Engineer: How does an antibody grip a surface that mixes aromatic rings and prolines with charged side chains and exposed backbone? That is the problem posed by this cupin domain-containing protein from a Deltaproteobacteria bacterium.

The target is: MMARAWELLETLDLAPHPEGGFYRRTYLSPHTLPPECLPPGFEGSRHLASAIVYLLMGHQKSVLHRIKSDELWHFHEGSPLIVYSIDIHGNLEEQKLGSNPGLGESYQVLVPAGRWFGAMVQQRDGFSLAGCTVFPGFDFQDFELGNRESLMAMYPQHRTLIRRLTH

The starting Fv is: VH: EVQLVESGAEVVKPGASVKMSCKASGYTFTDHWMHWIKQTPGQGLEWIGAINPEYGMTSYTQKFKVKATLTSDKSSSTAYMQLSSLTSEDSAVYFCARGHPDDTYLLEYWGQGTSVTVSS VL: DIVMTQSPASLTVSLGQRATISCRASKSLDDEPFIQLHWYQQRPGQPPKLLIYLVSKLHSGVPARFNGSGSGTDFTLNIHPVEEEDAATYYCQHIRGFRATFGSGTKLEIK

Here is the predicted structure of the unmutated complex.
């Protein structure tokens, strides 16, 4: 399990991600949309789409963060990955990204724009390799890491989860 | 509070080996990669490598793959570095440093350094 | 591997003036949305400490007179106004995968 994760980190030339885990961008559309063609709330132009490959080890977590685009997660290899999201009404959704539909796992998981979301590897001694596609394409100005104290004040009903998925 | 306490200064002969230690406290030892950095007087910092204490996985700069061996002991929360076939070029101060909780390579906490002198 | 080259090797700056320290990568780092380029300060007799991460973000407790910038192959640490306590050696660091590389270092002296 960990030998495979090590092999993937090396051969895919992955880099640390600010949310946790490792990634490499595999696609950035050369085409851009001006602000008038984007949903409300975007400042400036955006690429049509971007995609990364993402590796999360069992002792790591993807800390709660949000972006202004939809993000579609694709399962590739390893342990199922649990994707947590909190919508604007404070409702928590847990979705399993994995290869076994009979166990309630999905090969694809959508996180709608604007949700606070994070992830954990289901098997703590394993890893998860996934693809993530963002549309409109990723831009750093849209990326926001969750602050533990702020999120706990906003969603006190999810205090335990927020503590687990923040620093 | 996070502390990294390195072993004391070493004076060794050419051709010998030395093993130094870095004892960690104030955090969960297995949650963070431990890094080792060489500093030669009047020269810069050289990253030697890092070890994941949970799984024992290591990464090294090519220059140090044969020279250095990184190990750790979960039960004592101690990381070790062994340097082999020592020459005068190995005389330096060696630091251990701990990565951020989920970012293994952002070095927030450093030990005080272990001085190694290779002389005949 | 990516080589990090710093310039100048040493620099003398009058109190209150601007110090400019450069770090050049052997190839462009723009293939990543989060460029893993960091700056460390080492005062005499002390271990290094983190100043700036991800090119431009100040680490906790670092004064605003420190500024990081850059893209592609060229990265800069600026210190303005320079204070006596800034006399130190400054190192850039780049991370790719689970390997790290430090720059050669720049010694800053205060006149």

Analyst: It has to cover the greasy parts while giving polar groups partners. All structures and binding changes here are computed, not observed. Numbering is sequential along each chain. HC and LC mark the antibody's heavy and light chains; unmarked residues are the target's.

Engineer: What happens to binding in the HC D103→A variant?

Analyst: It is predicted to stay put. The CDR-H3 aspartate only grazes P16, and alanine merely brushes P16, H17 and G20, so the carboxylate seems to contribute little. We keep the starting design.

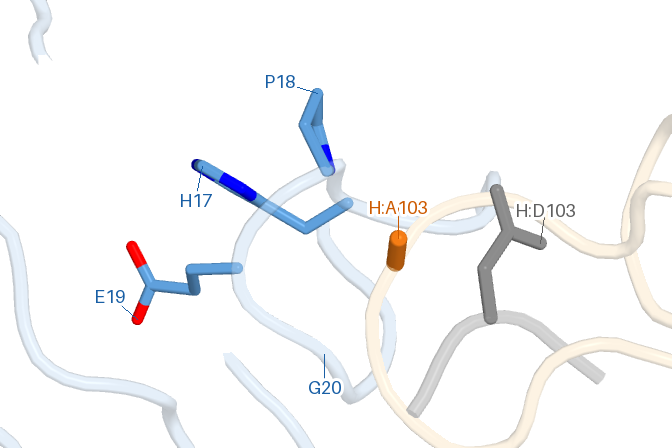
HC D103→A near target H17, P18, E19 and G20, with the old binder laid onto the new pose, the old side chain gray, the new orange and the target blue. Dashes in these pictures mark polar contacts in a single prediction; the discussion ignores those that don't recur across predictions.

Engineer: I'd welcome your opinion on whether LC G97→Y pushes affinity up or down.

Analyst: Far down, by prediction. This CDR-L3 glycine makes a backbone-to-backbone hydrogen bond with L14. Tyrosine yields no reliable pose, perhaps because such a close approach leaves no room for a ring.

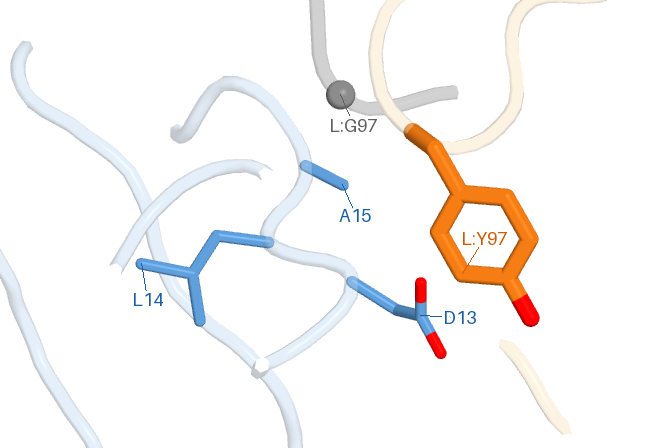
LC G97→Y beside target D13, L14 and A15.

Engineer: Weaker or stronger: the binder with LC F34→W and LC G97→T?

Analyst: Much weaker in the model. LC F34, in CDR-L1, nestles against H17, P18, F138, F140 and F143, and its backbone hydrogen-bonds to Y23. Both mutations add bulk and the pose becomes uncertain, but I can't apportion the blame.

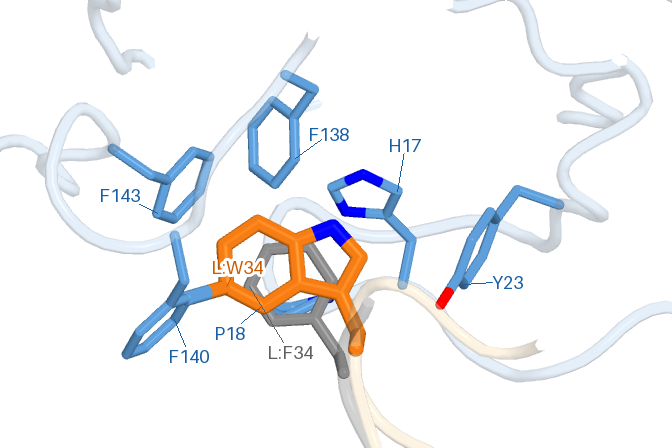
LC F34→W among target H17, P18, Y23, F138, F140 and F143.

Engineer: Does LC F34→V bind less well than the best design so far?

Analyst: Yes, far less well, the prediction says, and no dependable pose emerges. Valine is still hydrophobic, but probably too short to fill the aromatic cluster as a phenyl ring does.

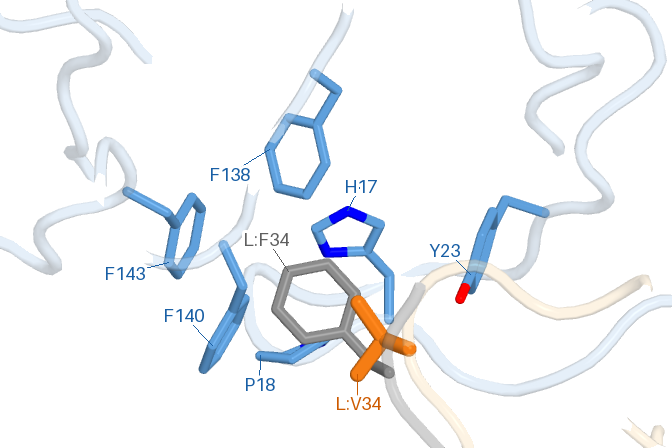
LC F34→V among target H17, P18, Y23, F138, F140 and F143.

Engineer: What happens with LC F34→Y plus LC I95→R?

Analyst: Predicted binding plunges, and the placement is unresolved. A hydroxyl joins the ring, while a charge replaces the CDR-L3 isoleucine resting on P16. Either could be unwelcome against nonpolar surface.

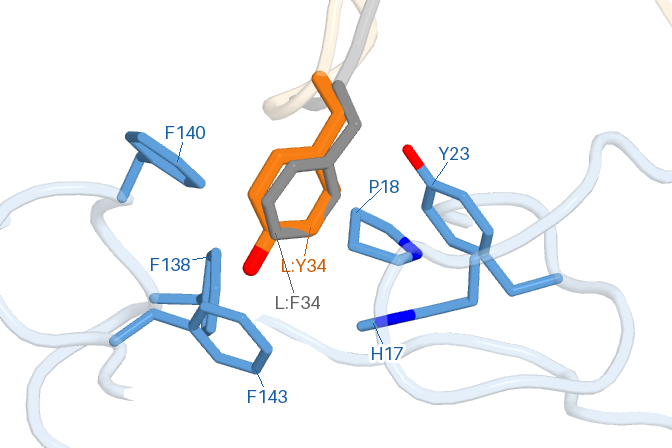
LC F34→Y with target H17, P18, Y23, F138, F140 and F143.

Engineer: Would you say LC F98→T pushes affinity up or down?

Analyst: Neither direction, the model suggests. Threonine still touches the helix at W6 and L9, so the ring appears dispensable, although HC H100 leaves H167 and LC K57 leaves F140. The mutation isn't kept.

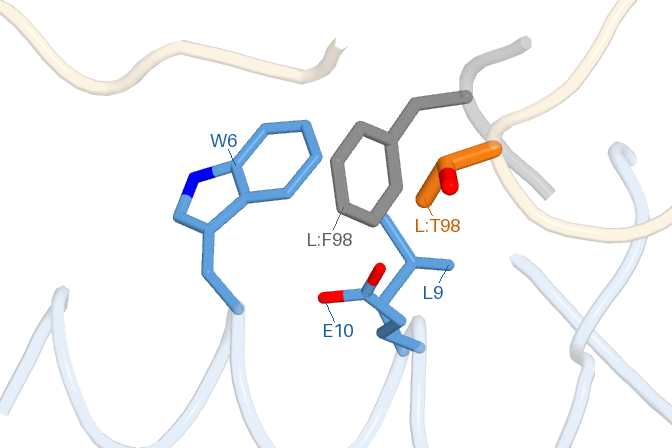
LC F98→T beside target W6, L9 and E10.

Engineer: Weaker or stronger with LC G97→L?

Analyst: Far weaker, as computed, with no trustworthy pose. Like tyrosine, leucine may crowd the backbone's approach to L14.

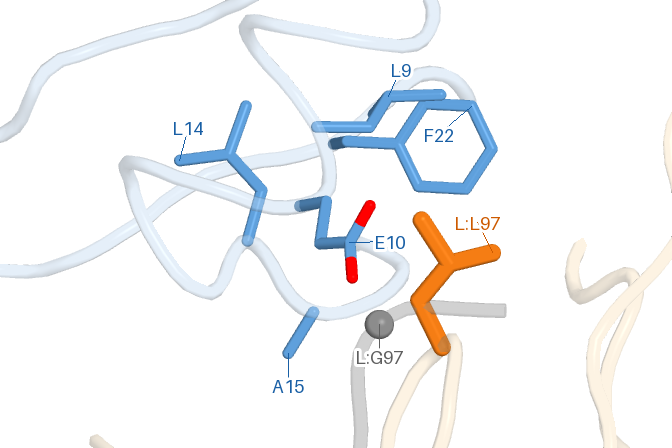
LC G97→L near target L9, E10, L14, A15 and F22.

Engineer: Does HC N52→D bind less well than the best design so far?

Analyst: No, it is predicted to bind far better, and we carry it forward. The CDR-H2 asparagine skims H59, whereas aspartate lies against W6. HC W33 gains F22 and M57, and HC Y55 trades H59 for D125, while contacts with H167 and R25 drop away. The nearly same-sized acid may reseat the heavy chain, though the contacts don't fully explain so large a gain.

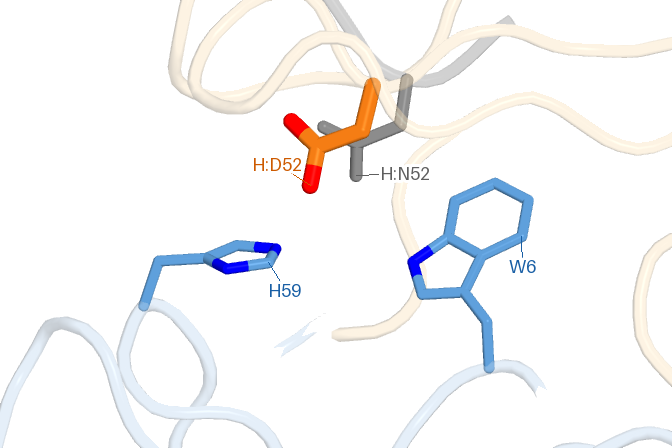
HC N52→D with target W6 and H59.

Engineer: On that new background, what happens with LC F34→Y and LC I95→F?

Analyst: Modelled binding falls sharply. Without a credible pose, neither the aromatic cluster nor the P16 contact can be assessed. Both pairs containing this tyrosine fare badly, but it is never tested alone.

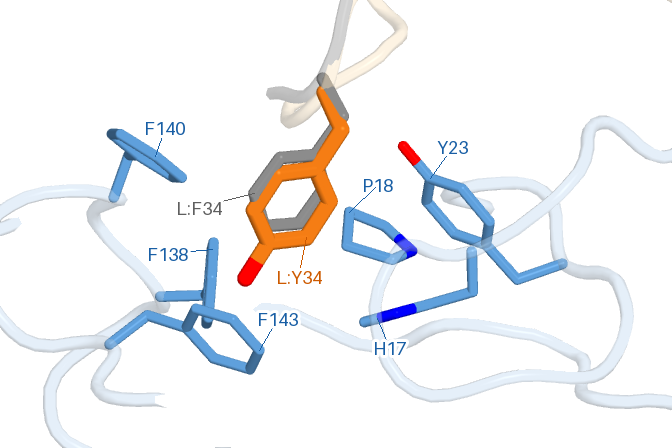
LC F34→Y amid target H17, P18, Y23, F138, F140 and F143.

Engineer: What's your opinion of LC G97→L now, up or down?

Analyst: Far down again in the prediction, this time with a pose. Leucine leans on D13 in place of glycine's bond to L14, and LC E32 loses Y23 and R25. New contacts with F140 apparently don't compensate.

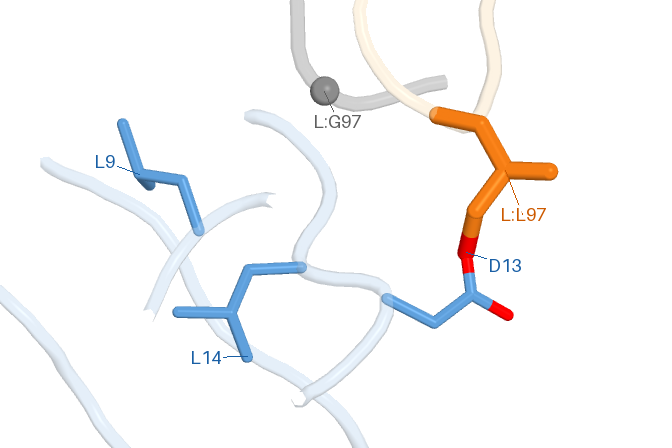
LC G97→L beside target L9, D13 and L14.

Engineer: Weaker or stronger: HC T104→S with LC G97→M?

Analyst: Weaker, by the model. HC position 104 makes no lasting contact either way. Methionine meets D13 and gives up the L14 bond. That echoes leucine, though the pair doesn't isolate the cause.

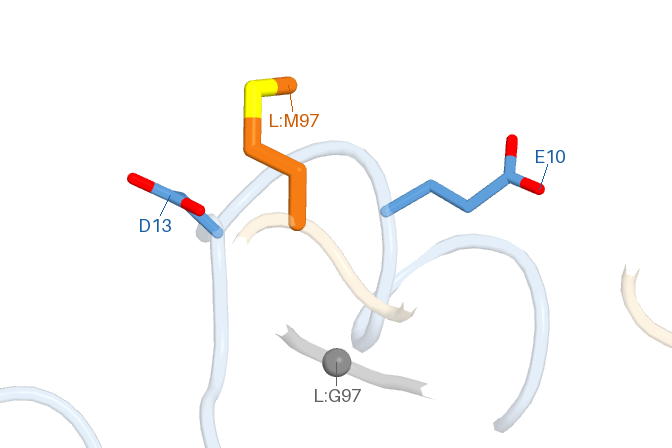
LC G97→M near target E10 and D13, with the old binder laid onto the new pose.

Engineer: Does LC I95→E bind less well?

Analyst: Yes, it is expected to. Isoleucine sits against P16, while glutamate hardly reaches it, and CDR-L1 rearranges around R25. A carboxylate is presumably a poor partner for proline's hydrocarbon ring.

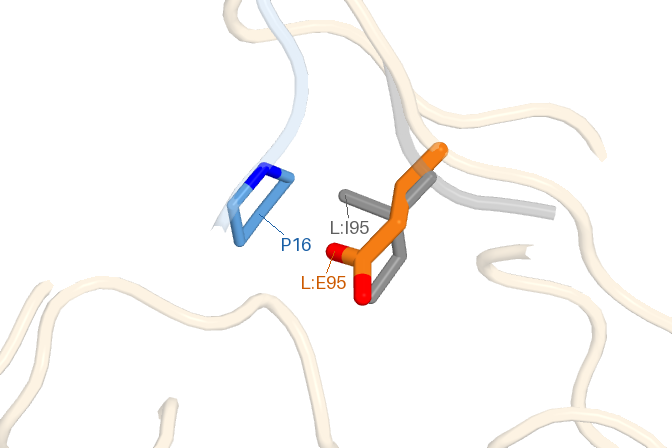
LC I95→E beside target P16.

Engineer: What happens with HC S59→L?

Analyst: Predicted binding drops steeply. Both side chains touch W6, but with leucine, HC W33 loses M57 and HC M57 loses A3, despite light-chain gains at F140 and F22. The extra bulk in CDR-H2 may displace its neighbours.

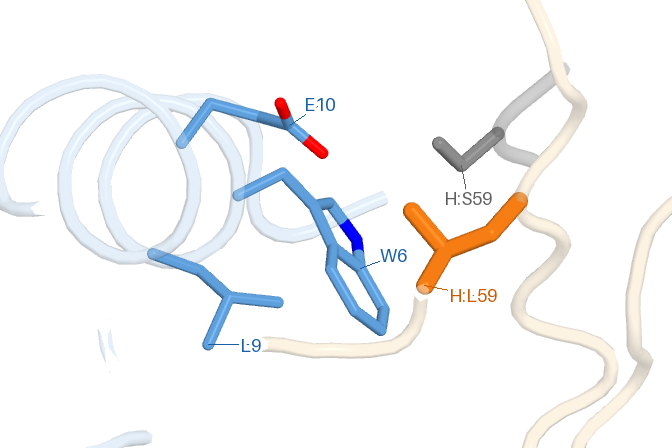
HC S59→L near target W6, L9 and E10.

Engineer: Do you think HC Y105→F with LC K57→Q moves affinity up or down?

Analyst: Up, in the prediction, so both are kept. In CDR-H3, phenylalanine settles onto P16, which tyrosine only skirted. In CDR-L2, glutamine reaches F140, where lysine had no stable contact. HC D52 also gains a hydrogen bond to H59, and HC E54 a salt bridge with R124, while some heavy-chain packing is lost. Shedding a hydroxyl and a charge may suit these nonpolar partners, but neither mutation can claim the credit alone.

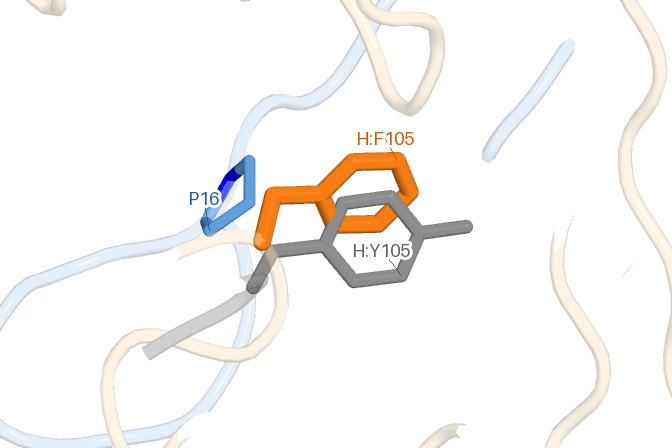
HC Y105→F beside target P16.

Engineer: Weaker or stronger with HC D102→N?

Analyst: Neither, as modelled. The amide retains E19, V63 and the hydrogen bond to H167, and adds one to the P18 backbone, while LC Q57 slips off F140. The charge seems optional, and aspartate stays.

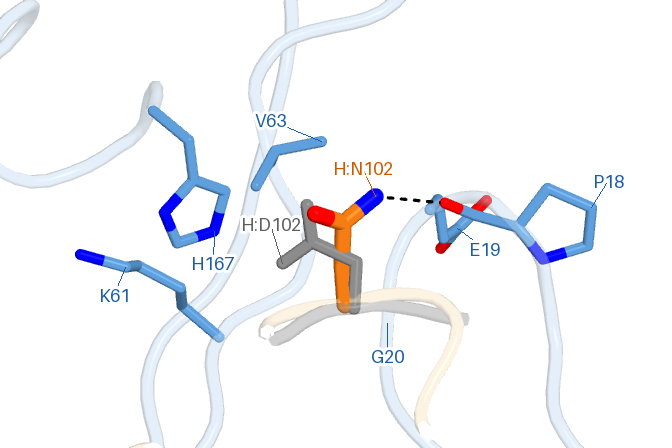
HC D102→N among target P18, E19, G20, K61, V63 and H167.

Engineer: Does HC W33→F bind less well than the best design so far?

Analyst: No, it is predicted to bind better, and it is kept. At this stage the CDR-H1 tryptophan contacts only F22; phenylalanine contacts W6 too. HC S59 gains a hydrogen bond to E10 and LC F98 reaches F22, though LC E32 loses a salt bridge with R24. The smaller ring may allow a snugger fit.

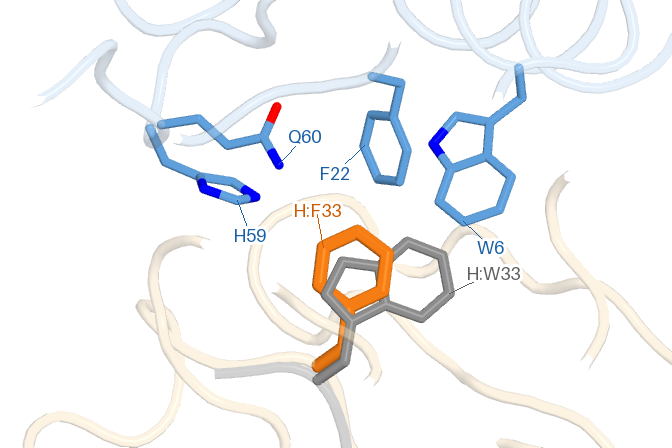
HC W33→F with target W6, F22, H59 and Q60.

Engineer: What happens with HC S59→A?

Analyst: Computed binding holds about level, so serine stays. Alanine loses the E10 hydrogen bond and has no persistent contact. Given leucine's result, small size probably matters more than the hydroxyl.

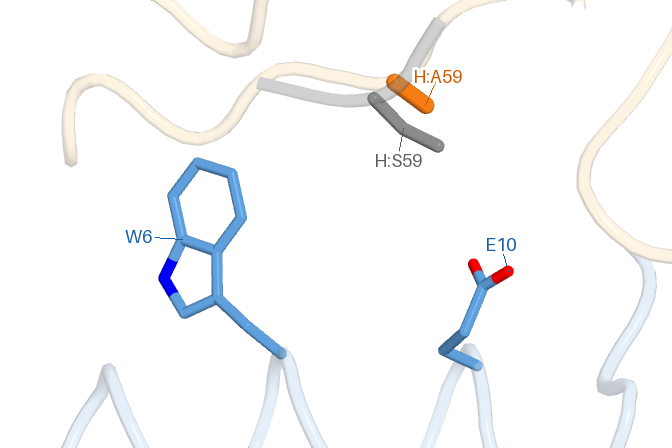
HC S59→A near target W6 and E10.

Engineer: Which design is best overall?

Analyst: The one carrying HC W33→F, HC N52→D, HC Y105→F and LC K57→Q. It is predicted to bind far better than the start, with a confidently modelled interface.

Its sequence is: VH: EVQLVESGAEVVKPGASVKMSCKASGYTFTDHFMHWIKQTPGQGLEWIGAIDPEYGMTSYTQKFKVKATLTSDKSSSTAYMQLSSLTSEDSAVYFCARGHPDDTFLLEYWGQGTSVTVSS VL: DIVMTQSPASLTVSLGQRATISCRASKSLDDEPFIQLHWYQQRPGQPPKLLIYLVSQLHSGVPARFNGSGSGTDFTLNIHPVEEEDAATYYCQHIRGFRATFGSGTKLEIK

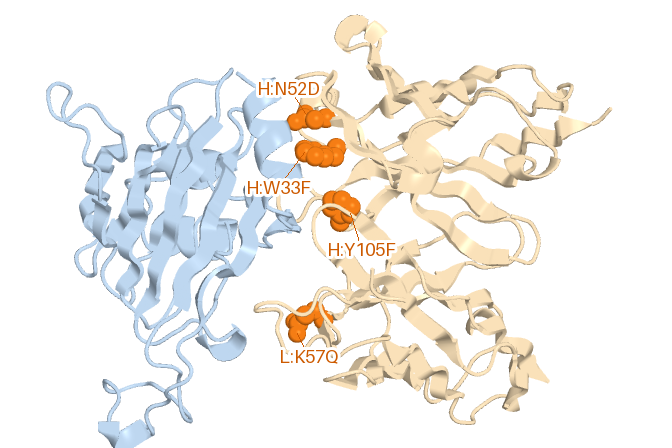
The whole final complex, with the target pale blue, the binder pale orange and side chains that differ from the start as orange spheres.

Engineer: What does this target want from a binder?

Analyst: The predictions favor well-fitted nonpolar groups: LC F34 in the cluster around F138, F140 and F143, HC F33 against W6 and F22, and LC I95 on P16. HC F105 joins it there, though its support comes only in combination with LC Q57.

Around H59 and R124 they favor polar partners, notably aspartate at HC 52, with HC E54 and HC Y55 adding a salt bridge and hydrogen bonds. They also favor glycine at LC 97, even though the final model assigns the L14 backbone bond to neighbouring LC F98. HC 102, HC 103 and LC 98 tolerate the substitutions tried.

They argue against a side chain at LC 97, bulk at HC 59, an acid at LC 95 and shrinking the ring at LC 34.